Target, a DUF2493 domain-containing protein from Synechococcales: MIVTSGGRDLAWKPAVVEAAIKEAAGGQAVLQLLHGGARGADSLVDRAARRLGWPVVAVSAEWDRYRQAAGPIRNRKMLEAAVMAAAAVEGDVLVLGFPGGAGTRDCLRYAQLLRRSGKSVRVERLH

Starting nanobody, numbered sequentially along the chain: EVQLVESGGGVVQPGGSLRLSCVASRITFSIGFTAWYRQTPGNQRDWLATIEAYGIIIYADSVKGRFTVSRDNAKNTVYLQMNSLRPEDTALYYCRDLRHDYWGQGTLVTVSS

Predicted complex (target, then binder):
């Protein structure tokens, strides 16, 4: 399982994003990639994953329901979903952080909490 | 103790359909994570699909497009709809609660003419 997070204004070239996620997977089978469904990093990753033939799911925030809490709630849903899907196949979760703001830092913080709690989670930041 | 009970197995001709059910006691599927597996004699259990609390469903490539997972929260039941069945789908089918690592006893599906 791969989970990505990054800024809404990320302007990396599509080929660079594709190469980054491919290298991070390290030739392992990718069961599914999850991202936040926003513009910028999420859109670039979605396109790159589809070009690689990876199953991809956008986990959008429910702004109308949760307002300012929508982003953090979506991040928890996304990371819990990834952890459980990986557990079903005795796999692990790779969380990739692209350059981004507070939403990206929140996603990575929760991923580190899951890792420290003993979940099979690795966290990598990209620069 | 938690019990998971599969049902709906039976004998069906190739190309046919069956719907399996997984009913649980003492756990709530609407906030849990449920997976379907199958096992043939002499082999390990093969993962087929996972349904997650937030409605995300993931399928193994071997069954994608033919099998569909769904959940009825009012009945605390998870379903596996199996279409276009083939002889190689003959197996004992299990549901599993991923949070607590409980397994059902299985329901047998036989696909033969």
């Amino acid at each position: 399982m791969i989970v990505t997070s990054g800024g809404r204004d990320l302007a990396w070239k599509p080929a660079v994003v594709e190469a980054a996620i491919k290298e991070a997977a390290g030739g392992q089978a990718v069961l599914q990639l999850l991202h936040g469904g926003a513009r910028g990093a999420d859109s670039l990753v979605d396109r790159a994953a589809r070009r690689l033939g990876w199953p991809v799911v956008a986990v959008s925030a429910e702004w109308d329901r949760y307002r300012q809490a929508a982003g953090p709630i979506r991040n928890r849903k996304m990371l819990e979903a990834a952890v459980m899907a990986a557990a079903a196949v005795e796999g692990d979760v790779l969380v990739l952080g692209f350059p981004g703001g507070a939403g990206t830092r929140d996603c990575l913080r929760y991923a580190q909490l899951l890792r420290r709690s003993g979940k099979s989670v690795r966290v990598e930041r990209l620069h | 103790e938690v019990q998971l009970v599969e049902s709906g197995g039976g004998v069906v001709q190739p190309g046919g359909s069956l719907r399996l059910s997984c009913v649980a006691s003492r756990i709530t599927f609407s906030i849990g994570f449920t997976a379907w597996y199958r096992q043939t004699p002499g082999n390990q259990r093969d993962w087929l699909a996972t349904i997650e609390a937030y409605g995300i469903i993931i399928y193994a490539d071997s069954v994608k497009g033919r099998f569909t997972v769904s959940r009825d929260n009012a009945k605390n039941t998870v379903y596996l709809q199996m279409n276009s069945l083939r002889p190689e789908d003959t197996a004992l089918y299990y549901c599993r609660d991923l949070r607590h690592d409980y397994w059902g006893q299985g329901t047998l599906v036989t696909v033969s003419s």

All structures and outcomes described here were computed, and none was measured.

## Step 1: F33R+T50I+Y54H

The first edits replaced the nanobody's Phe33 in CDR1 and Thr50 and Tyr54 in CDR2. Their contacts were unknown, because the starting design could not be placed reliably on the target. Predicted binding was weaker. The variant's position was also uncertain, leaving no structural explanation, and the starting design remained the template for further edits.

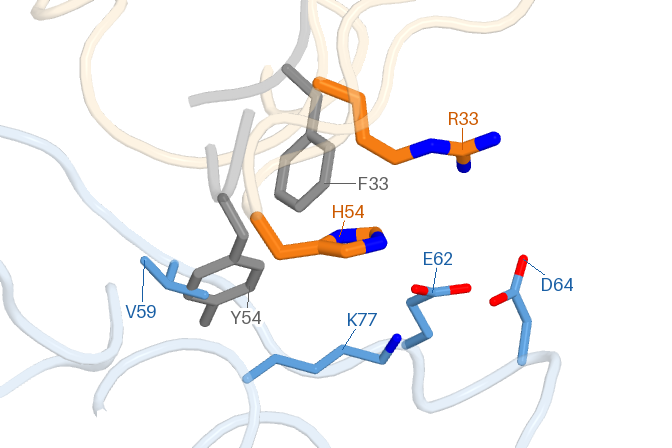
F33R and Y54H with target Val59, Glu62, Asp64 and Lys77, the old binder overlaid on the new pose (old side chains gray, new ones orange, target residues blue). Throughout, dashed lines are the polar contacts of just the one model drawn; the text follows the consensus of the predictions, so the two can differ.

## Step 2: T50I+A53E+Y54F

These edits all fell in CDR2, where the template had no established contacts. Computed binding went up, and the variant became the template. It had a defined pose, with Ile50 against the target's helical Ala85 and Phe54 between target Val59 and Ala81, while Glu53 found no lasting partner. Removing hydroxyl groups may have suited this nonpolar surface, although no edit was tested alone.

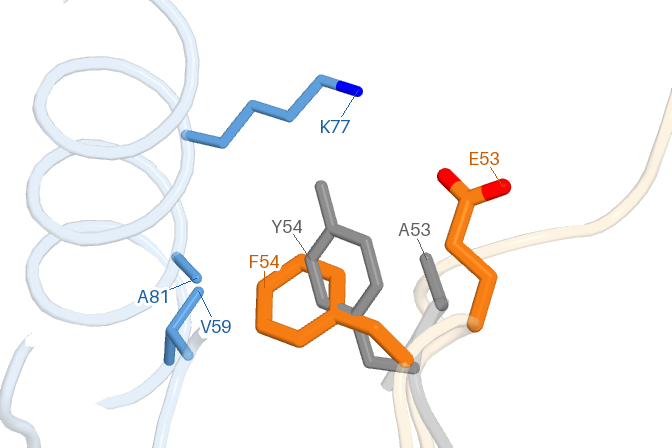
Y54F and A53E with target Val59, Lys77 and Ala81, the old binder overlaid on the new pose.

## Step 3: I56T+I58N

In CDR2, Ile56 lay against Leu34 and Val57 on the target's strands, and Ile58 against target Gln32. With both made polar, the nanobody was expected to be a weaker binder. Its pose became uncertain, perhaps because threonine and asparagine offered the strands too little hydrophobic surface.

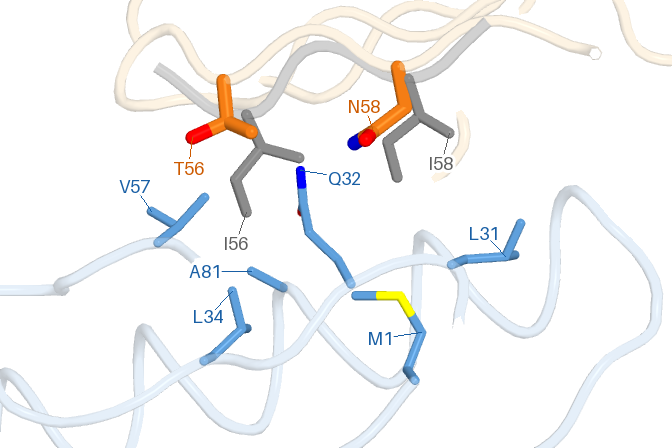
I58N and I56T overlaid on the template's pose, with target Leu31, Gln32, Leu34 and Val57.

## Step 4: F33E+I56F+R99Y

Phe33 covered Ala81, Met84 and Ala85 on the target helix, Ile56 met Leu34 and Val57, and Arg99 in CDR3 leaned on Met84. Replacing them together was computed to be highly unfavorable. No dependable pose remained. Placing a carboxylate on a nonpolar patch was one plausible cost, but the other edits could also have contributed.

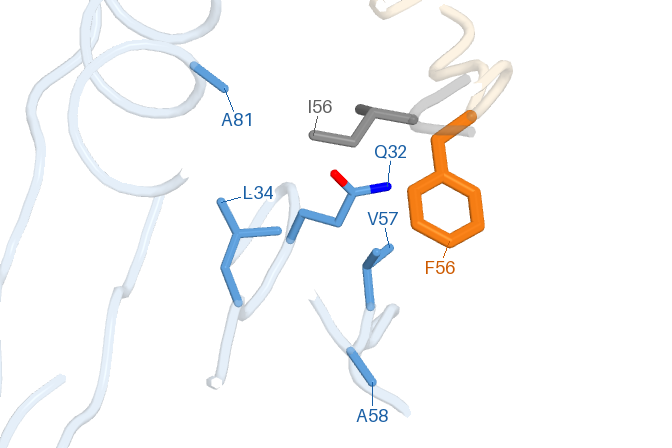
I56F overlaid on the template's pose, with target Gln32, Leu34 and Val57.

## Step 5: I50L+R99N

Ile50 rested on target Ala85, and Arg99 on target Met84. Computed binding went down sharply when both were changed. The model could no longer settle on a placement. Leucine kept the hydrophobicity of isoleucine but moved its branch point, while asparagine lacked arginine's length and charge, so either could have disturbed the fit.

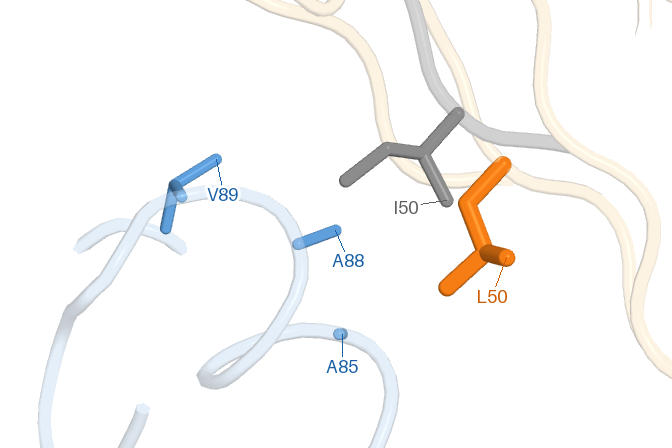
I50L with target Ala85, Ala88 and Val89.

## Step 6: R99S

Here only Arg99, the CDR3 residue lying along target Met84, was edited. Predicted binding was much weaker. This single edit left the pose unresolved, suggesting that arginine's long side chain helped hold the loop against the helix. Its loss may also have contributed in steps 4 and 5.

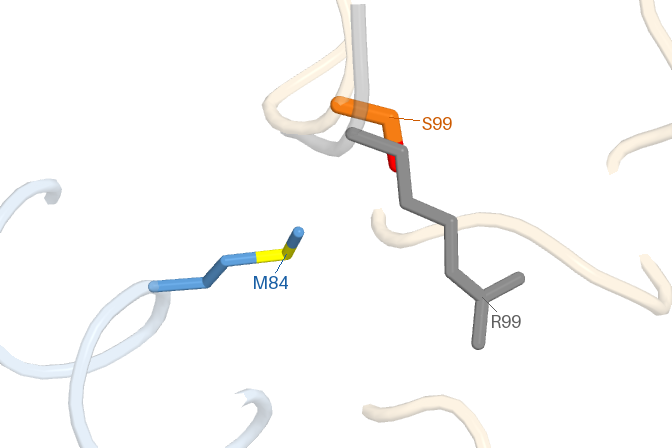
R99S with target Met84.

## Step 7: I57S+R96F+L98S

Ile57 in CDR2 only grazed target Gln32. In CDR3, Arg96 brushed target Ala88, with which Leu98 made fuller contact. The variant was expected to be a far weaker binder. It could not be positioned with confidence. Losing leucine's nonpolar cover over Ala88 was a possible cause, though it could not be separated from the other changes.

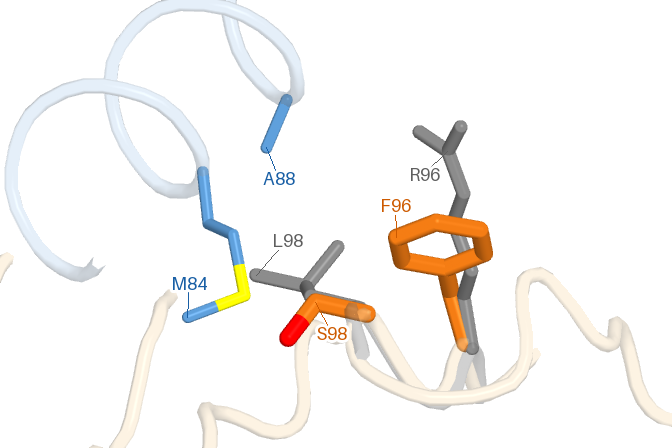
R96F and L98S overlaid on the template's pose, with target Met84 and Ala88.

## Step 8: I50L+F54Y+R99M

This step altered Ile50 at target Ala85, Phe54 at Val59 and Ala81, and Arg99 at Met84. The combination was computed to be strongly unfavorable. Although each replacement resembled its predecessor in size, the pose was lost. Branching at position 50, the restored hydroxyl at 54 or the missing charge at 99 might each have mattered.

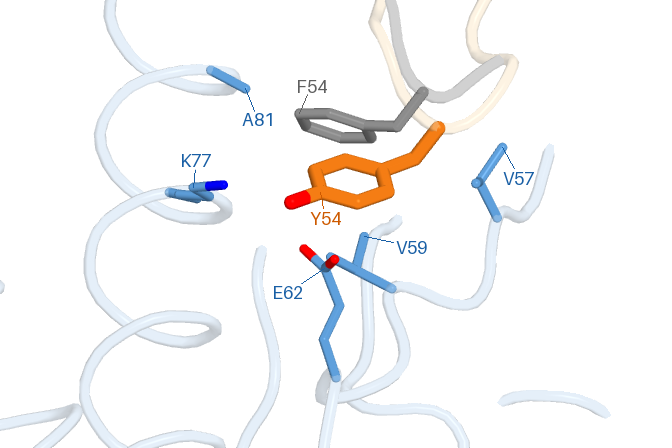
F54Y with target Val57, Val59, Glu62, Lys77 and Ala81.

## Step 9: F33M

The aromatic ring of Phe33, which sat over target Ala81, Met84 and Ala85, was exchanged for a flexible thioether chain. Predicted binding was stronger, and this design became the template. Met33 touched the same residues, so the contacts alone did not explain the gain. Methionine may simply have conformed better to the helix surface.

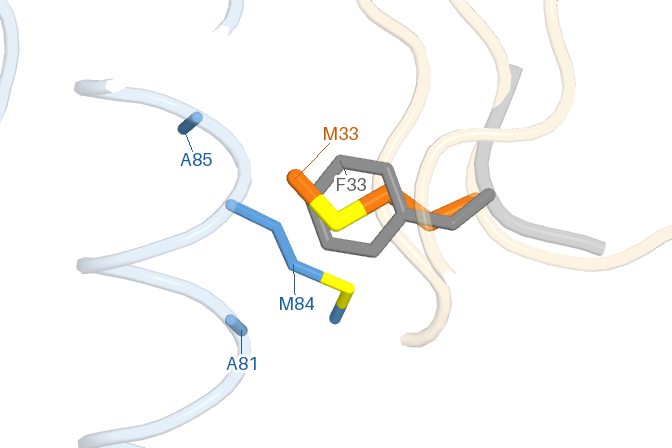
F33M with target Ala81, Met84 and Ala85.

## Step 10: T34V

Thr34 in the nanobody's CDR1 had no persistent contact with the target. Swapping its hydroxyl for a methyl group made computed binding go down. Val34 made no steady contact either, but a hydrogen bond from framework Tyr37 to the backbone of target Ala88 disappeared. The effect was probably indirect, through a small shift in how the nanobody sat.

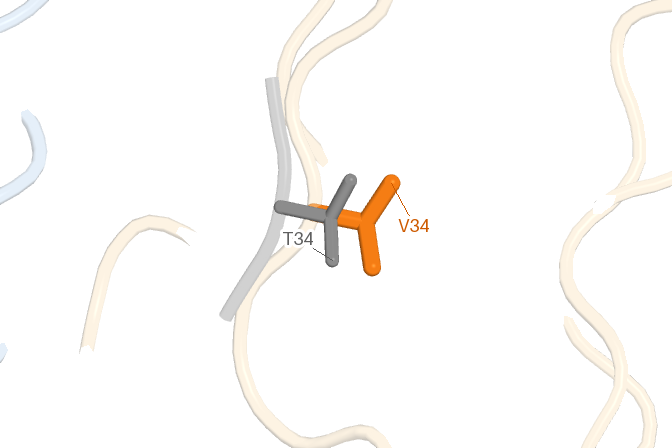
T34V, with no target residue near enough to be drawn.

## Step 11: I50Y+L98F+R99F

In the current template, Ile50 touched target Ala85 and Ala88, and Leu98 touched Met84 and Ala88. Arg99 lay along Met84 and formed a salt bridge with target Glu80. With aromatic residues at all three positions, predicted binding was far weaker. No credible pose emerged. The rings may have crowded the helix, and phenylalanine could not supply the charge that paired with Glu80.

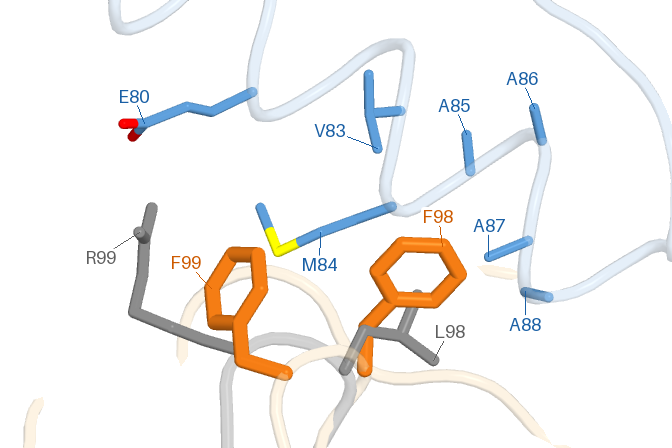
R99F and L98F overlaid on the template's pose, with target Glu80, Met84 and Ala88.

## Step 12: I58Q+L98S

Ile58 contacted target Leu31 and Gln32, while Leu98 covered target Met84 and Ala88. Making both polar was computed to be very unfavorable. The nanobody's placement became doubtful. As in steps 3 and 7, hydrophobic contact appeared to matter at these sites, but neither position was changed alone.

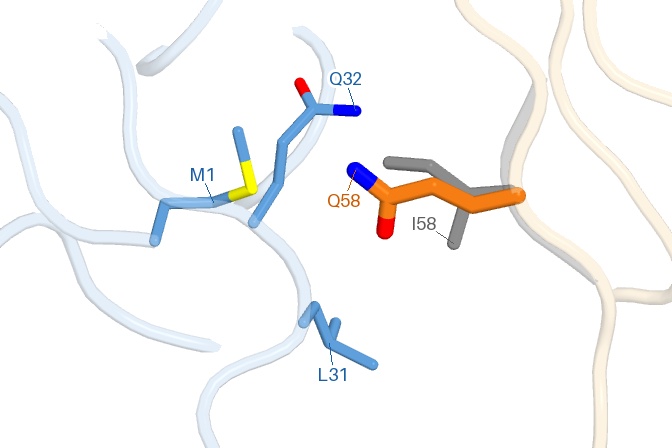
I58Q overlaid on the template's pose, with target Met1, Leu31 and Gln32.

## Step 13: R99N

Arg99, with its contacts to target Glu80 and Met84, was replaced by a shorter, neutral amide. The variant was expected to be a weaker binder. It kept a pose, but Asn99 only skimmed Met84 and the salt bridge was gone. Together with step 6, this suggested that arginine offered both reach along the methionine and a charge to complement the glutamate.

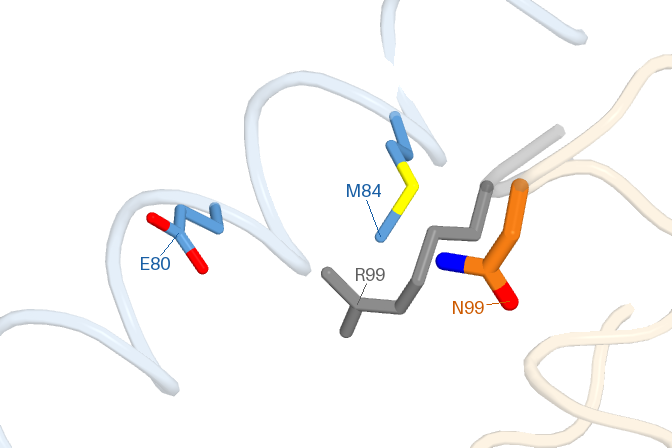
R99N with target Glu80 and Met84.

## Step 14: S30N+M33H

Both edits were in CDR1, where Ser30 had no stable target partner and Met33 spanned target Ala81, Met84 and Ala85. Computed binding went up by a large margin, and the variant became the template. Asn30 also lacked a steady partner, and His33 retained only the Met84 contact, so the contacts did not account for the gain. The compact imidazole may have fitted well against methionine, or Asn30 may have influenced the loop's shape.

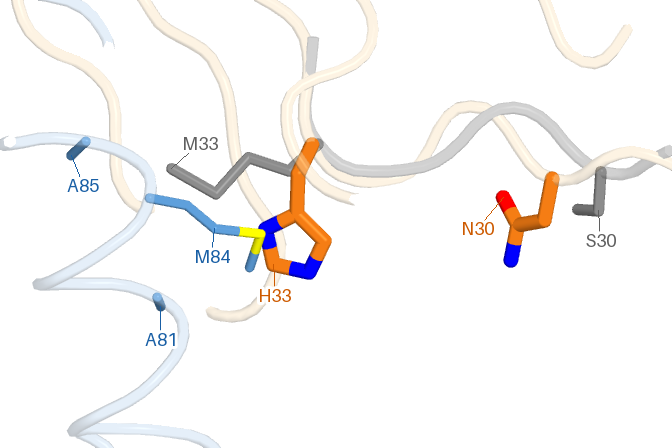
M33H and S30N with target Ala81, Met84 and Ala85.

## Step 15: H33A

His33, resting against target Met84, was trimmed to a methyl group. Predicted binding was much weaker. Ala33 still touched Met84, and the nanobody's Glu52 gained a hydrogen bond to the backbone of target Ala85, yet this did not compensate. The histidine ring probably filled space that alanine could not, though this left open how much Asn30 had contributed in step 14.

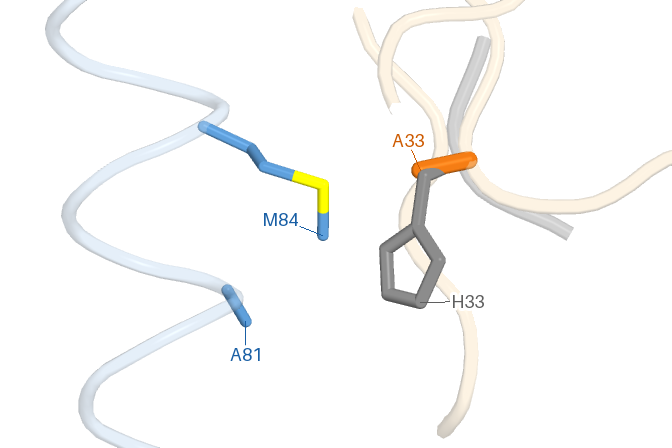
H33A with target Ala81 and Met84.

## Step 16: H33Y+I50T+I58F

His33 met target Met84, Ile50 met Ala85 and Ala88, and Ile58 nestled against Met1, Leu31 and Gln32. Changing all three was computed to be markedly unfavorable. The pose was no longer well defined. Larger rings at 33 and 58 may have fitted poorly, and threonine reduced the nonpolar surface at 50, but their effects could not be told apart.

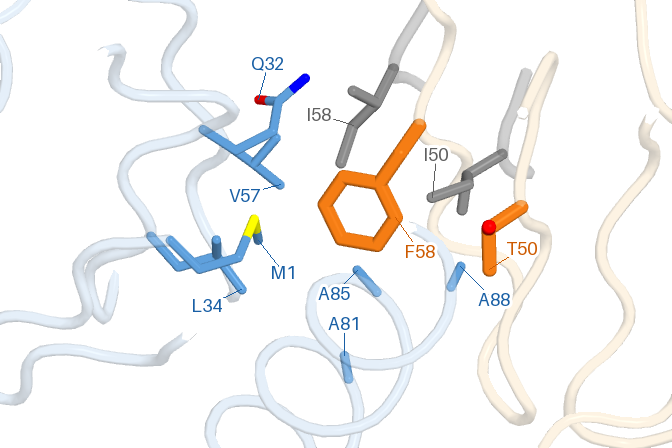
I58F and I50T with target Met1, Gln32, Leu34, Ala85 and Ala88.

## The resulting design

The best design overall came from step 14 and carried S30N+F33H+T50I+A53E+Y54F relative to the start. Its predicted binding was far stronger than the starting nanobody's, and its interface was modelled with confidence.

Final sequence: EVQLVESGGGVVQPGGSLRLSCVASRITFNIGHTAWYRQTPGNQRDWLAIIEEFGIIIYADSVKGRFTVSRDNAKNTVYLQMNSLRPEDTALYYCRDLRHDYWGQGTLVTVSS

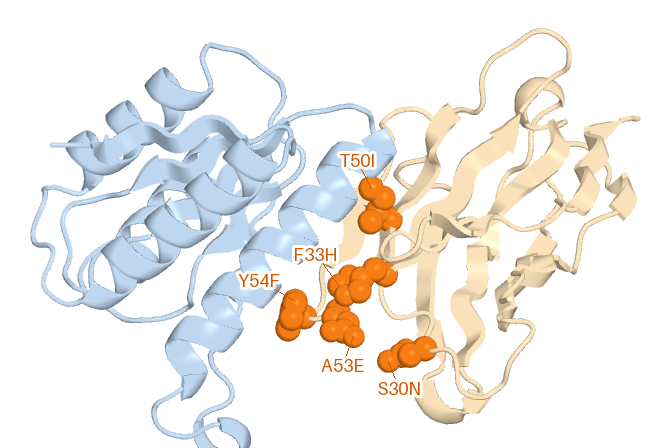
The whole final complex, with the target pale blue, the binder pale orange and side chains that differ from the start as orange spheres.

## What the target wants

The predictions favored a binder that covered the largely nonpolar helix face from target Lys77 to Val89, along with the neighboring strands. Around target Met84, they favored histidine at binder position 33, leucine at 98 and arginine at 99, which also paired with target Glu80. Single edits supported positions 33 and 99 most directly.

In CDR2, they favored Ile50 over target Ala85 and Ala88, Phe54 against Val59, Lys77 and Ala81, Ile56 on Leu34, and Ile58 by Met1, Leu31 and Gln32. These preferences, like that for Leu98, rested on combined edits and were less certain. Binder Glu52 on target Ala81 and framework Trp47 on Val89 extended the interface, as did hydrogen bonds from Tyr37 to the target's Ala88 backbone and from the Ile57 backbone to target Gln32.

The predictions argued against short, neutral replacements for Arg99, alanine at 33, and valine at 34, even though that position made no steady contact. More tentatively, they disfavored polar residues or bulkier rings in place of the contacting isoleucines and leucine.